Interviewer: The target is a putative modified peptide from the Telluria group, possibly just one domain of it.

Target sequence: MTTQPTDSLDTLLDYLASDEAFRERMLGDPVGALGSIGITLDPAQVPAVRSLPSKESIAADRDAIKQKLGGTVGMLPFFLSGKL

Starting nanobody, numbered sequentially like the target: QVQLVESGGGLVQAGDSLRLSCAASGRTDGPIYMGWFRQALGKEREFVAVINLGIGRTYYTDSVKGRFTISRDNAKNTVYLQMNSLKPEDTAVYYCARQAGYPFGNYSNVEGYDYWGQGTQVTVSS

This is the structural model for those sequences.
């Protein structure tokens, strides 16, 4: 049974707001990092240049970020490219 | 190595409350989940409630929302599960679980938890 997107998005944001090692994995190997928490990202959609909001920004803007990611993986490339 | 010791289980009637405790014997820092899973007879171990020790966010399976509350005492390295309005379907062995300190699986996946207690029986009679 596939993991519910809401559970995976909450896990993603918890780790990005608190775990520096996970943040580095997201920048270096987003397909692997997301896969480890049950999120599939098509490797063809990985942006060449990647950035993440600061831990503090994710904690402060969590609900807005989660809403924009919307329970779909289609917005993850935009997030990784700094366009959210 | 982290050791987890549960306590507080027992036999109660429907509508009663119980409070489970889980004491961790090792220091644990980091943005990891700790909490409770349960296993009813003949069923798979399932997610009940967890707290992220780094940021304090809590998550519950739908069937316990509004009835169960997870909390922690940082000074004692202890996590609690307050179980109110207990129902016969809450009958299970309750296991405390904690991640090993690196992200794997979402917060509700059994496979993401490396340390487990021995379990405490909760039986709710009608």
């Amino acid at each position: 049974m596939t993991t519910q997107p809401t559970d995976s998005l909450d896990t993603l944001l918890d780790y990005l707001a608190s775990d520096e090692a996970f943040r580095e994995r997201m920048l270096g190997d987003p397909v692997g990092a997301l896969g480890s928490i049950g999120i599939t990202l098509d490797p063809a959609q990985v942006p060449a240049v990647r950035s993440l909001p600061s831990k503090e920004s994710i904690a402060a803007d969590r609900d807005a970020i989660k809403q924009k990611l919307g329970g779909t993986v289609g917005m993850l490339p935009f997030f990784l490219s700094g366009k959210l | 190595q982290v050791q987890l010791v549960e306590s507080g289980g027992g036999l109660v009637q429907a509508g009663d409350s119980l409070r489970l405790s889980c004491a961790a014997s090792g220091r644990t820092d980091g943005p990891i989940y700790m909490g409770w899973f349960r296993q009813a007879l003949g069923k798979e171990r399932e997610f009940v409630a967890v707290i992220n020790l780094g940021i304090g966010r809590t998550y519950y399976t739908d069937s316990v929302k509004g009835r169960f509350t997870i909390s922690r005492d940082n000074a004692k390295n202890t996590v609690y599960l307050q179980m109110n309005s207990l129902k016969p379907e809450d009958t299970a062995v309750y296991y405390c679980a904690r991640q090993a300190g690196y992200p794997f699986g979402n917060y509700s996946n059994v496979e993401g938890y490396d340390y487990w207690g021995q379990g405490t029986q909760v039986t709710v009679s009608s």

Designer: All structures and binding outcomes here are computational predictions, not experimental measurements.

Interviewer: The first step gives the binder aspartate in place of Arg57 in CDR2, plus leucine in place of Gly105 and histidine in place of Ser108 in CDR3. What do the originals do?

Designer: Arg57 forms a salt bridge with target Asp14 and lies against target Arg62, despite their like charges. Gly105 hydrogen-bonds backbone to backbone with target Ser36, and Ser108 bonds to target Asp7. The variant ranks far worse, with no reliable docking. Aspartate may repel Asp14, though any of the three mutations could contribute.

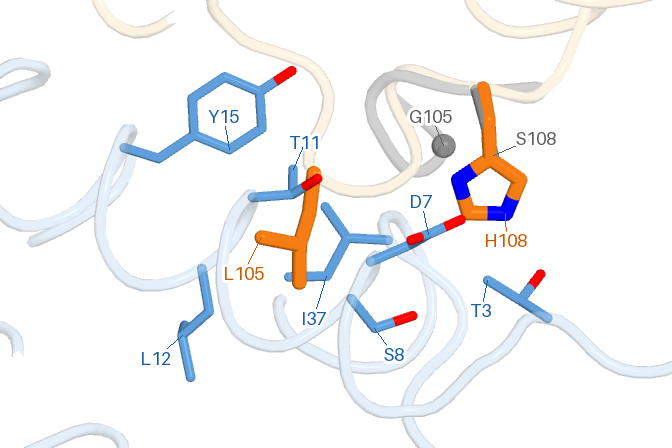
Leucine 105 and histidine 108 near target Asp7, Tyr15 and Ile37, overlaid on the parent pose, with old side chains gray, new ones orange and target residues blue. These views use one predicted model apiece and draw its polar contacts as dashes; the description keeps to bonds found in a majority of the models.

Interviewer: What about glutamate in place of Ile55, alanine in place of Arg57 and glutamate in place of Gly105?

Designer: Ile55, in CDR2, rests against target Asp14, the partner of Arg57, and Gly105 has its backbone bond to target Ser36. Predicted binding is far weaker, and the pose is uncertain. Removing a positive charge and adding two negative ones probably suits this acidic surface poorly.

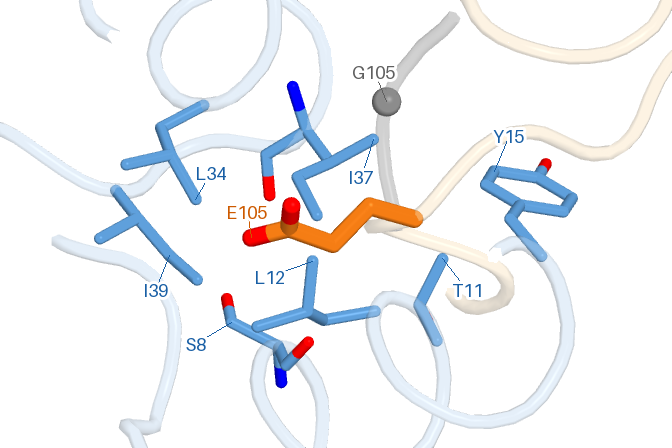
Glutamate 105 overlaid on the parent pose near target Leu12, Tyr15 and Ile37.

Interviewer: And phenylalanine in place of Tyr33, glycine in place of Asn106 and leucine in place of Tyr107?

Designer: Tyr33, in CDR1, touches target Thr11, Asp14 and Tyr15, hydrogen-bonding to Asp14. In CDR3, Asn106 meets target Asp7 and Thr11. Tyr107 touches target Asp7 and Asp10, bonding to Asp7 and, through its backbone, Thr11. The calculation strongly disfavors the combination and finds no convincing pose. Shrinking two adjacent side chains may leave that helix poorly covered.

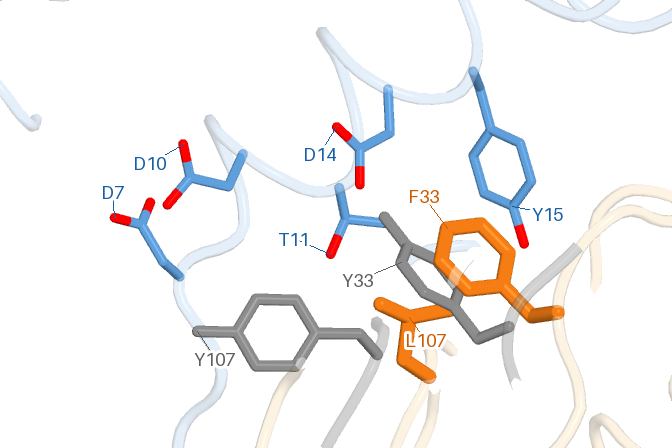
Phenylalanine 33 and leucine 107 with target Asp7, Thr11 and Asp14.

Interviewer: Suppose phenylalanine in place of Tyr33 comes with leucine in place of Tyr59?

Designer: Tyr59, in CDR2, lies against target Asp10 and Asp14 and hydrogen-bonds to Asp14 and Arg62. Tyr33 also bonds to Asp14. The pair is predicted to destabilize the complex greatly, leaving no dependable pose. Two hydroxyls that bond to Asp14 disappear together, which may be too much.

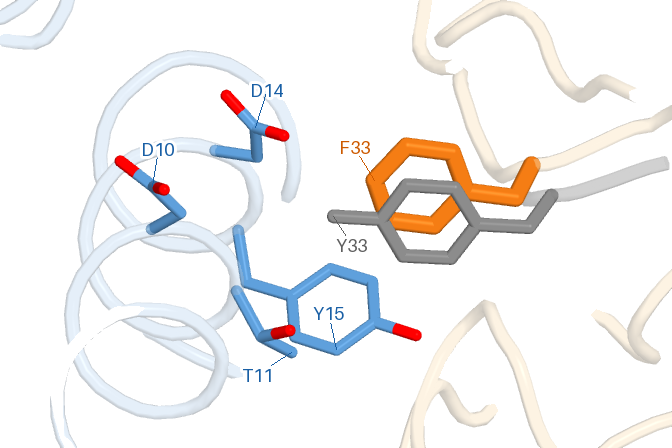
Phenylalanine 33 beside target Asp14 and Tyr15.

Interviewer: How about threonine in place of Asn106 and arginine in place of Asn109?

Designer: Asn106 touches target Asp7 and Thr11, while Asn109, also in CDR3, has no lasting partner. The ranking is essentially unchanged, so the parent sequence stays. Thr106 keeps Asp7 and trades Thr11 for a hydrogen bond to the backbone of target Ile37, perhaps an even exchange. Arg109 finds no stable contact.

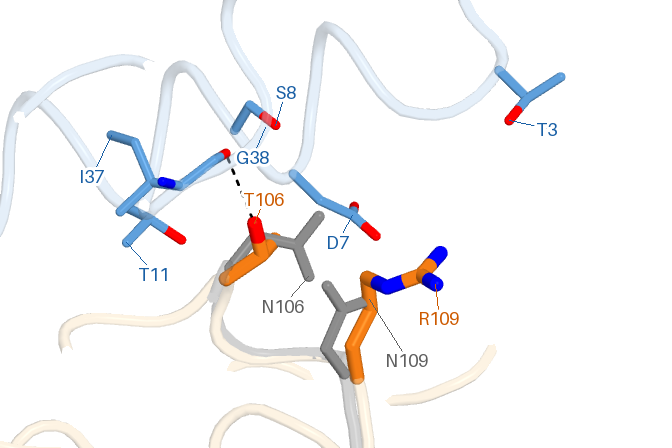
Threonine 106 and arginine 109 with target Asp7, Thr11 and Ile37.

Interviewer: Next come phenylalanine in place of Tyr33, phenylalanine in place of Ile55 and alanine in place of Pro103.

Designer: Tyr33 and Ile55 both meet target Asp14, and Pro103 in CDR3 sits against target Tyr15 and Phe22. Predicted binding is about the same, and nothing is kept. Phe33 retains its packing, while binder Asn52 picks up a bond to Asp14. Phe55 reaches target Ala17, Ser18 and Ala59. Ala103 loses contact, but binder Phe104 covers Tyr15 and Phe22. Neighbors seem to compensate, although the backbone bond to target Ser36 goes.

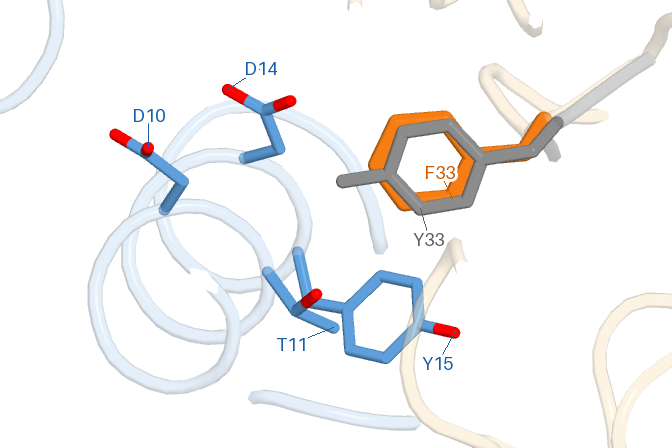
Phenylalanine 33 with target Thr11, Asp14 and Tyr15.

Interviewer: What happens with leucine in place of Phe104 and leucine in place of Asn106?

Designer: Phe104 only grazes target Tyr15 and Ser36, and Asn106 touches target Asp7 and Thr11. This ranks better and becomes the parent sequence. Leu104 settles against Tyr15 and takes over the backbone bond to Ser36 from Gly105, while Pro103 leaves Tyr15. Leu106 meets Asp7 and target Ser8. The leucines may fit these helices more closely, but their contributions cannot be separated.

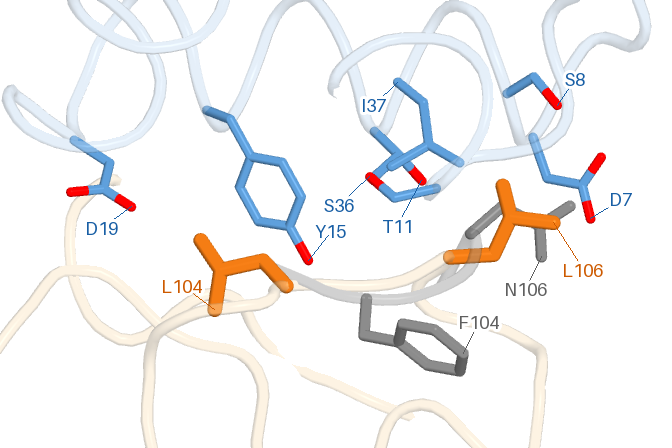
Leucines 104 and 106 with target Asp7, Ser8, Tyr15 and Ser36.

Interviewer: Now phenylalanine in place of Tyr33, phenylalanine in place of Tyr107 and asparagine in place of Ser108?

Designer: Tyr33 bonds to target Asp14 and touches Tyr15. Tyr107 now rests on target Asp7 with a backbone bond to Thr11, and Ser108 bonds to Asp7. The mutations are predicted to stabilize the complex, and all carry forward. Phe33 keeps its packing, Phe107 adds packing against Thr11, and Asn108 preserves the Asp7 bond. Binder Asn52 bonds to Asp14, and Ile32 replaces Pro31 against target Asp19 and also reaches Tyr15. The rings apparently matter more here than their hydroxyls.

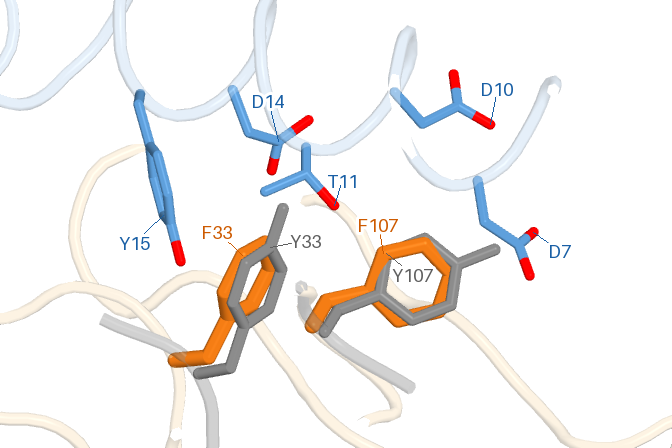
Phenylalanines 33 and 107 with target Asp7, Thr11, Asp14 and Tyr15.

Interviewer: What of glutamine in place of Arg57 and lysine in place of Phe107?

Designer: Arg57 still pairs with target Asp14, and Phe107 covers target Asp7 and Thr11. The result ranks far worse, without a trustworthy pose. Glutamine cannot form a salt bridge, and lysine, though opposite in charge to Asp7, lacks a flat ring. Either loss could matter.

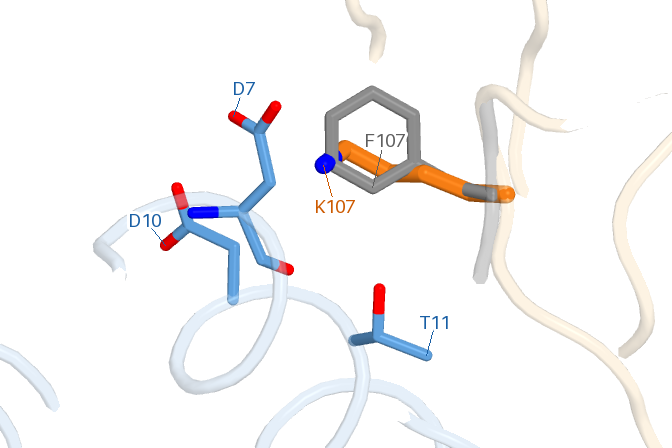
Lysine 107 overlaid on the parent pose near target Asp7, Asp10 and Thr11.

Interviewer: And glycine in place of Asn52, aspartate in place of Tyr59 and leucine in place of Pro103?

Designer: Asn52, in CDR2, hydrogen-bonds to target Asp14 and Ser18. Tyr59 bonds to target Asp14 and Arg62, and Pro103 just brushes target Arg25. Predicted binding is much weaker, with the docking unresolved. Plausibly, Asp14 loses two partners and gains a repelling neighbor.

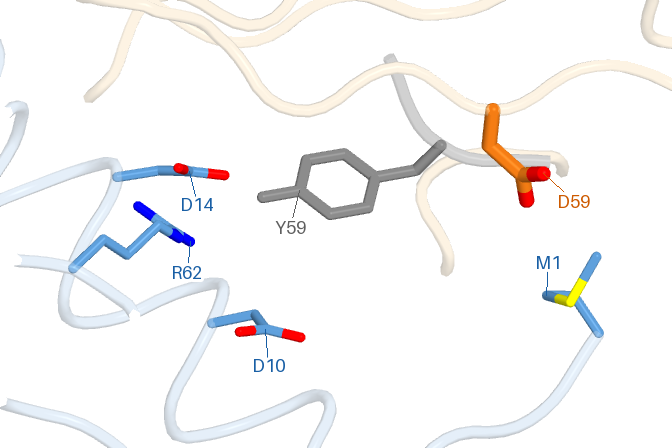
Aspartate 59 with target Asp10, Asp14 and Arg62.

Interviewer: Then threonine in place of Arg57, histidine in place of Tyr102 and leucine in place of Gly105?

Designer: Besides the Arg57 salt bridge, this involves Tyr102 in CDR3, lying against target Ala21, Phe22 and Arg25, and Gly105, whose backbone now bonds to target Tyr15. The set is heavily disfavored by the calculation, and no clear pose emerges. Arg57 is a recurring suspect, although it never changes alone.

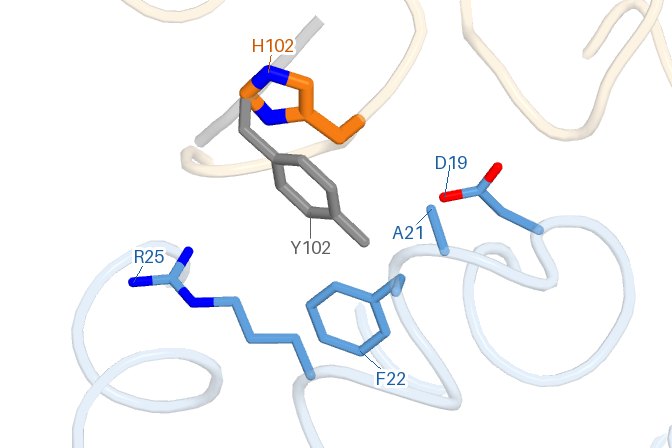
Histidine 102 overlaid on the parent pose near target Ala21, Phe22 and Arg25.

Interviewer: How do aspartate in place of Ile32 and methionine in place of Leu104 fare?

Designer: Ile32, in CDR1, touches target Tyr15 and Asp19. Leu104 meets target Tyr15 and Phe22, with its backbone bond to Ser36. The variant ranks worse. Asp32 makes no lasting contact, perhaps repelled by Asp19. Met104 keeps Tyr15 and Ser36 but exchanges Phe22 for Asp19. Binder Pro31 regains contact, yet Asn52 loses its bonds to target Asp14 and Ser18.

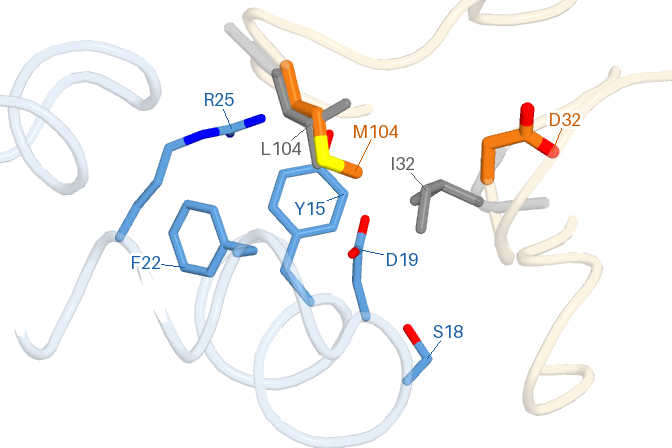
Methionine 104 and aspartate 32 with target Tyr15, Asp19 and Phe22.

Interviewer: What about glycine in place of Ile55, tyrosine in place of Leu104 and glycine in place of Leu106?

Designer: Ile55 now only skims target Asp14, Ala17 and Ser18. Leu104 sits against target Tyr15 and Phe22, and Leu106 against target Ser8 and Ile37. These mutations are predicted to destabilize the complex severely, and the placement is unreliable. The glycines remove nonpolar surface, while tyrosine may be too bulky.

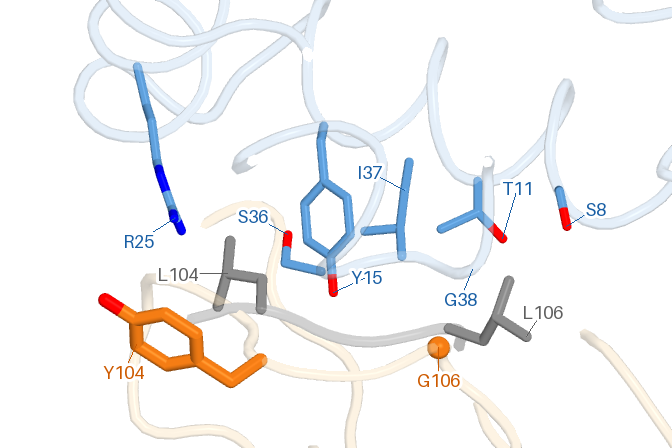
Glycine 106 and tyrosine 104 with target Ser8, Tyr15 and Ile37.

Interviewer: And asparagine in place of Ile55 with proline in place of Leu106?

Designer: Ile55 has those light contacts, and Leu106 spans target Ser8 and Ile37. Predicted binding is far weaker, with no credible pose. Proline may distort CDR3 and lose leucine's reach, though asparagine could share responsibility.

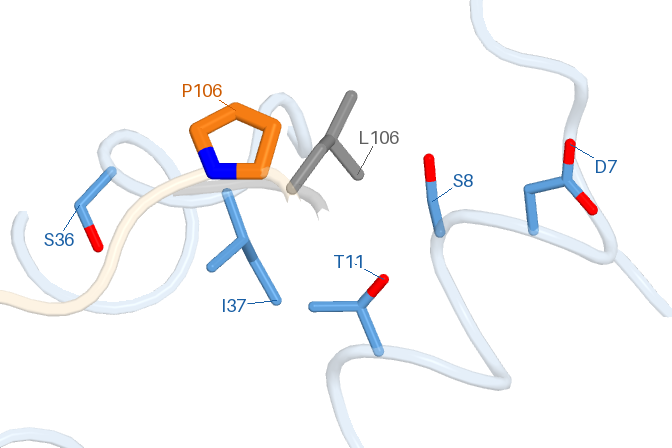
Proline 106 near target Ser8 and Ile37.

Interviewer: What about proline in place of Ile32 and leucine in place of Gly105?

Designer: Ile32 contacts target Tyr15 and Asp19, and Gly105 offers its backbone bond to Tyr15. The calculation favors this pair, making it the parent sequence. Pro32 rests against Tyr15 and target Ser18. Leu105 keeps the backbone bond and adds contact with target Ser36. Binder Asn52 also nestles against Asp14, and Leu106 against Asp7. Closer packing may explain the gain. The earlier Leu105 variants both lack Arg57, so their results need not reflect the leucine.

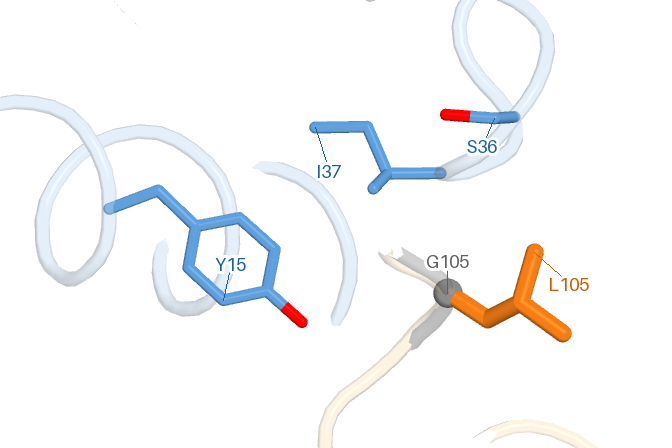
Leucine 105 with target Tyr15, Ser36 and Ile37.

Interviewer: And tyrosine in place of Pro103 with tyrosine in place of Leu104?

Designer: Pro103 scarcely reaches target Arg25, whereas Leu104 engages target Tyr15, Phe22 and Ser36. This ranks worse. The pose moves, and both tyrosines merely graze Ser36. Binder Tyr102 gains target Asp19 and Ala21, but Leu106 leaves target Asp7 and Ser8, and Asn52 loses packing against Asp14. Two large rings probably fit poorly here.

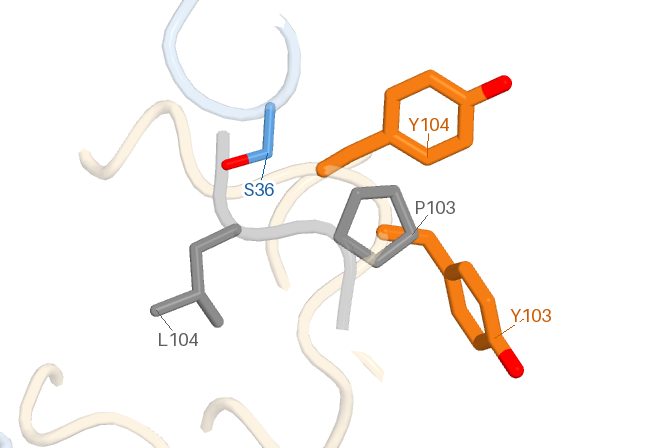
Tyrosines 103 and 104 near target Ser36, with the old binder overlaid on the new pose.

Interviewer: Which design comes out best overall?

Designer: The one carrying Pro32, Phe33, Leu104, Leu105, Leu106, Phe107 and Asn108. It ranks far better than the start, with a confidently predicted interface.

Final sequence: QVQLVESGGGLVQAGDSLRLSCAASGRTDGPPFMGWFRQALGKEREFVAVINLGIGRTYYTDSVKGRFTISRDNAKNTVYLQMNSLKPEDTAVYYCARQAGYPLLLFNNVEGYDYWGQGTQVTVSS

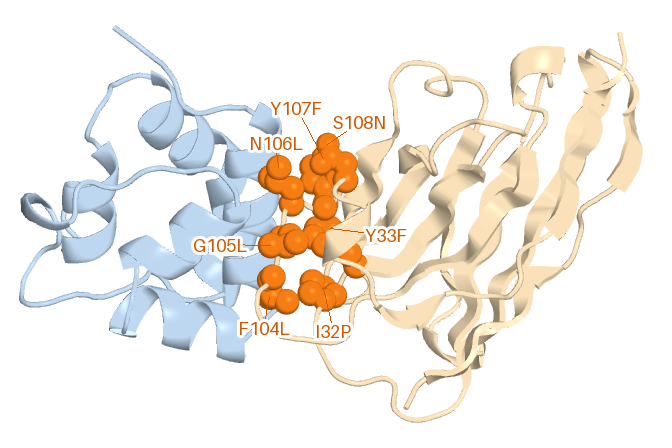
The whole final complex, with the target pale blue, the binder pale orange and side chains that differ from the start as orange spheres.

Interviewer: So what does this target want from a binder?

Designer: The predictions favor polar partners around target Asp14: a positive charge from binder Arg57 and hydrogen bonds from Asn52 and Tyr59. Around target Tyr15, they favor nonpolar packing from Pro32, Phe33 and Leu104, with hydrogen bonds from Gln99 and the Leu105 backbone. Leucines at binder positions 104 to 106 also cover target Phe22, Ser36, Ile37 and Ser8. Target Asp7 suits a ring at binder 107 and a small hydrogen-bonding side chain at 108, while binder Tyr102 engages target Arg25.

The calculation disfavors variants that replace Arg57 or Tyr59, add acidic residues near the target's aspartates, or put tyrosine at 104, glycine or proline at 106, or leucine or lysine at 107. Since every step combines mutations, each single-position preference remains an inference.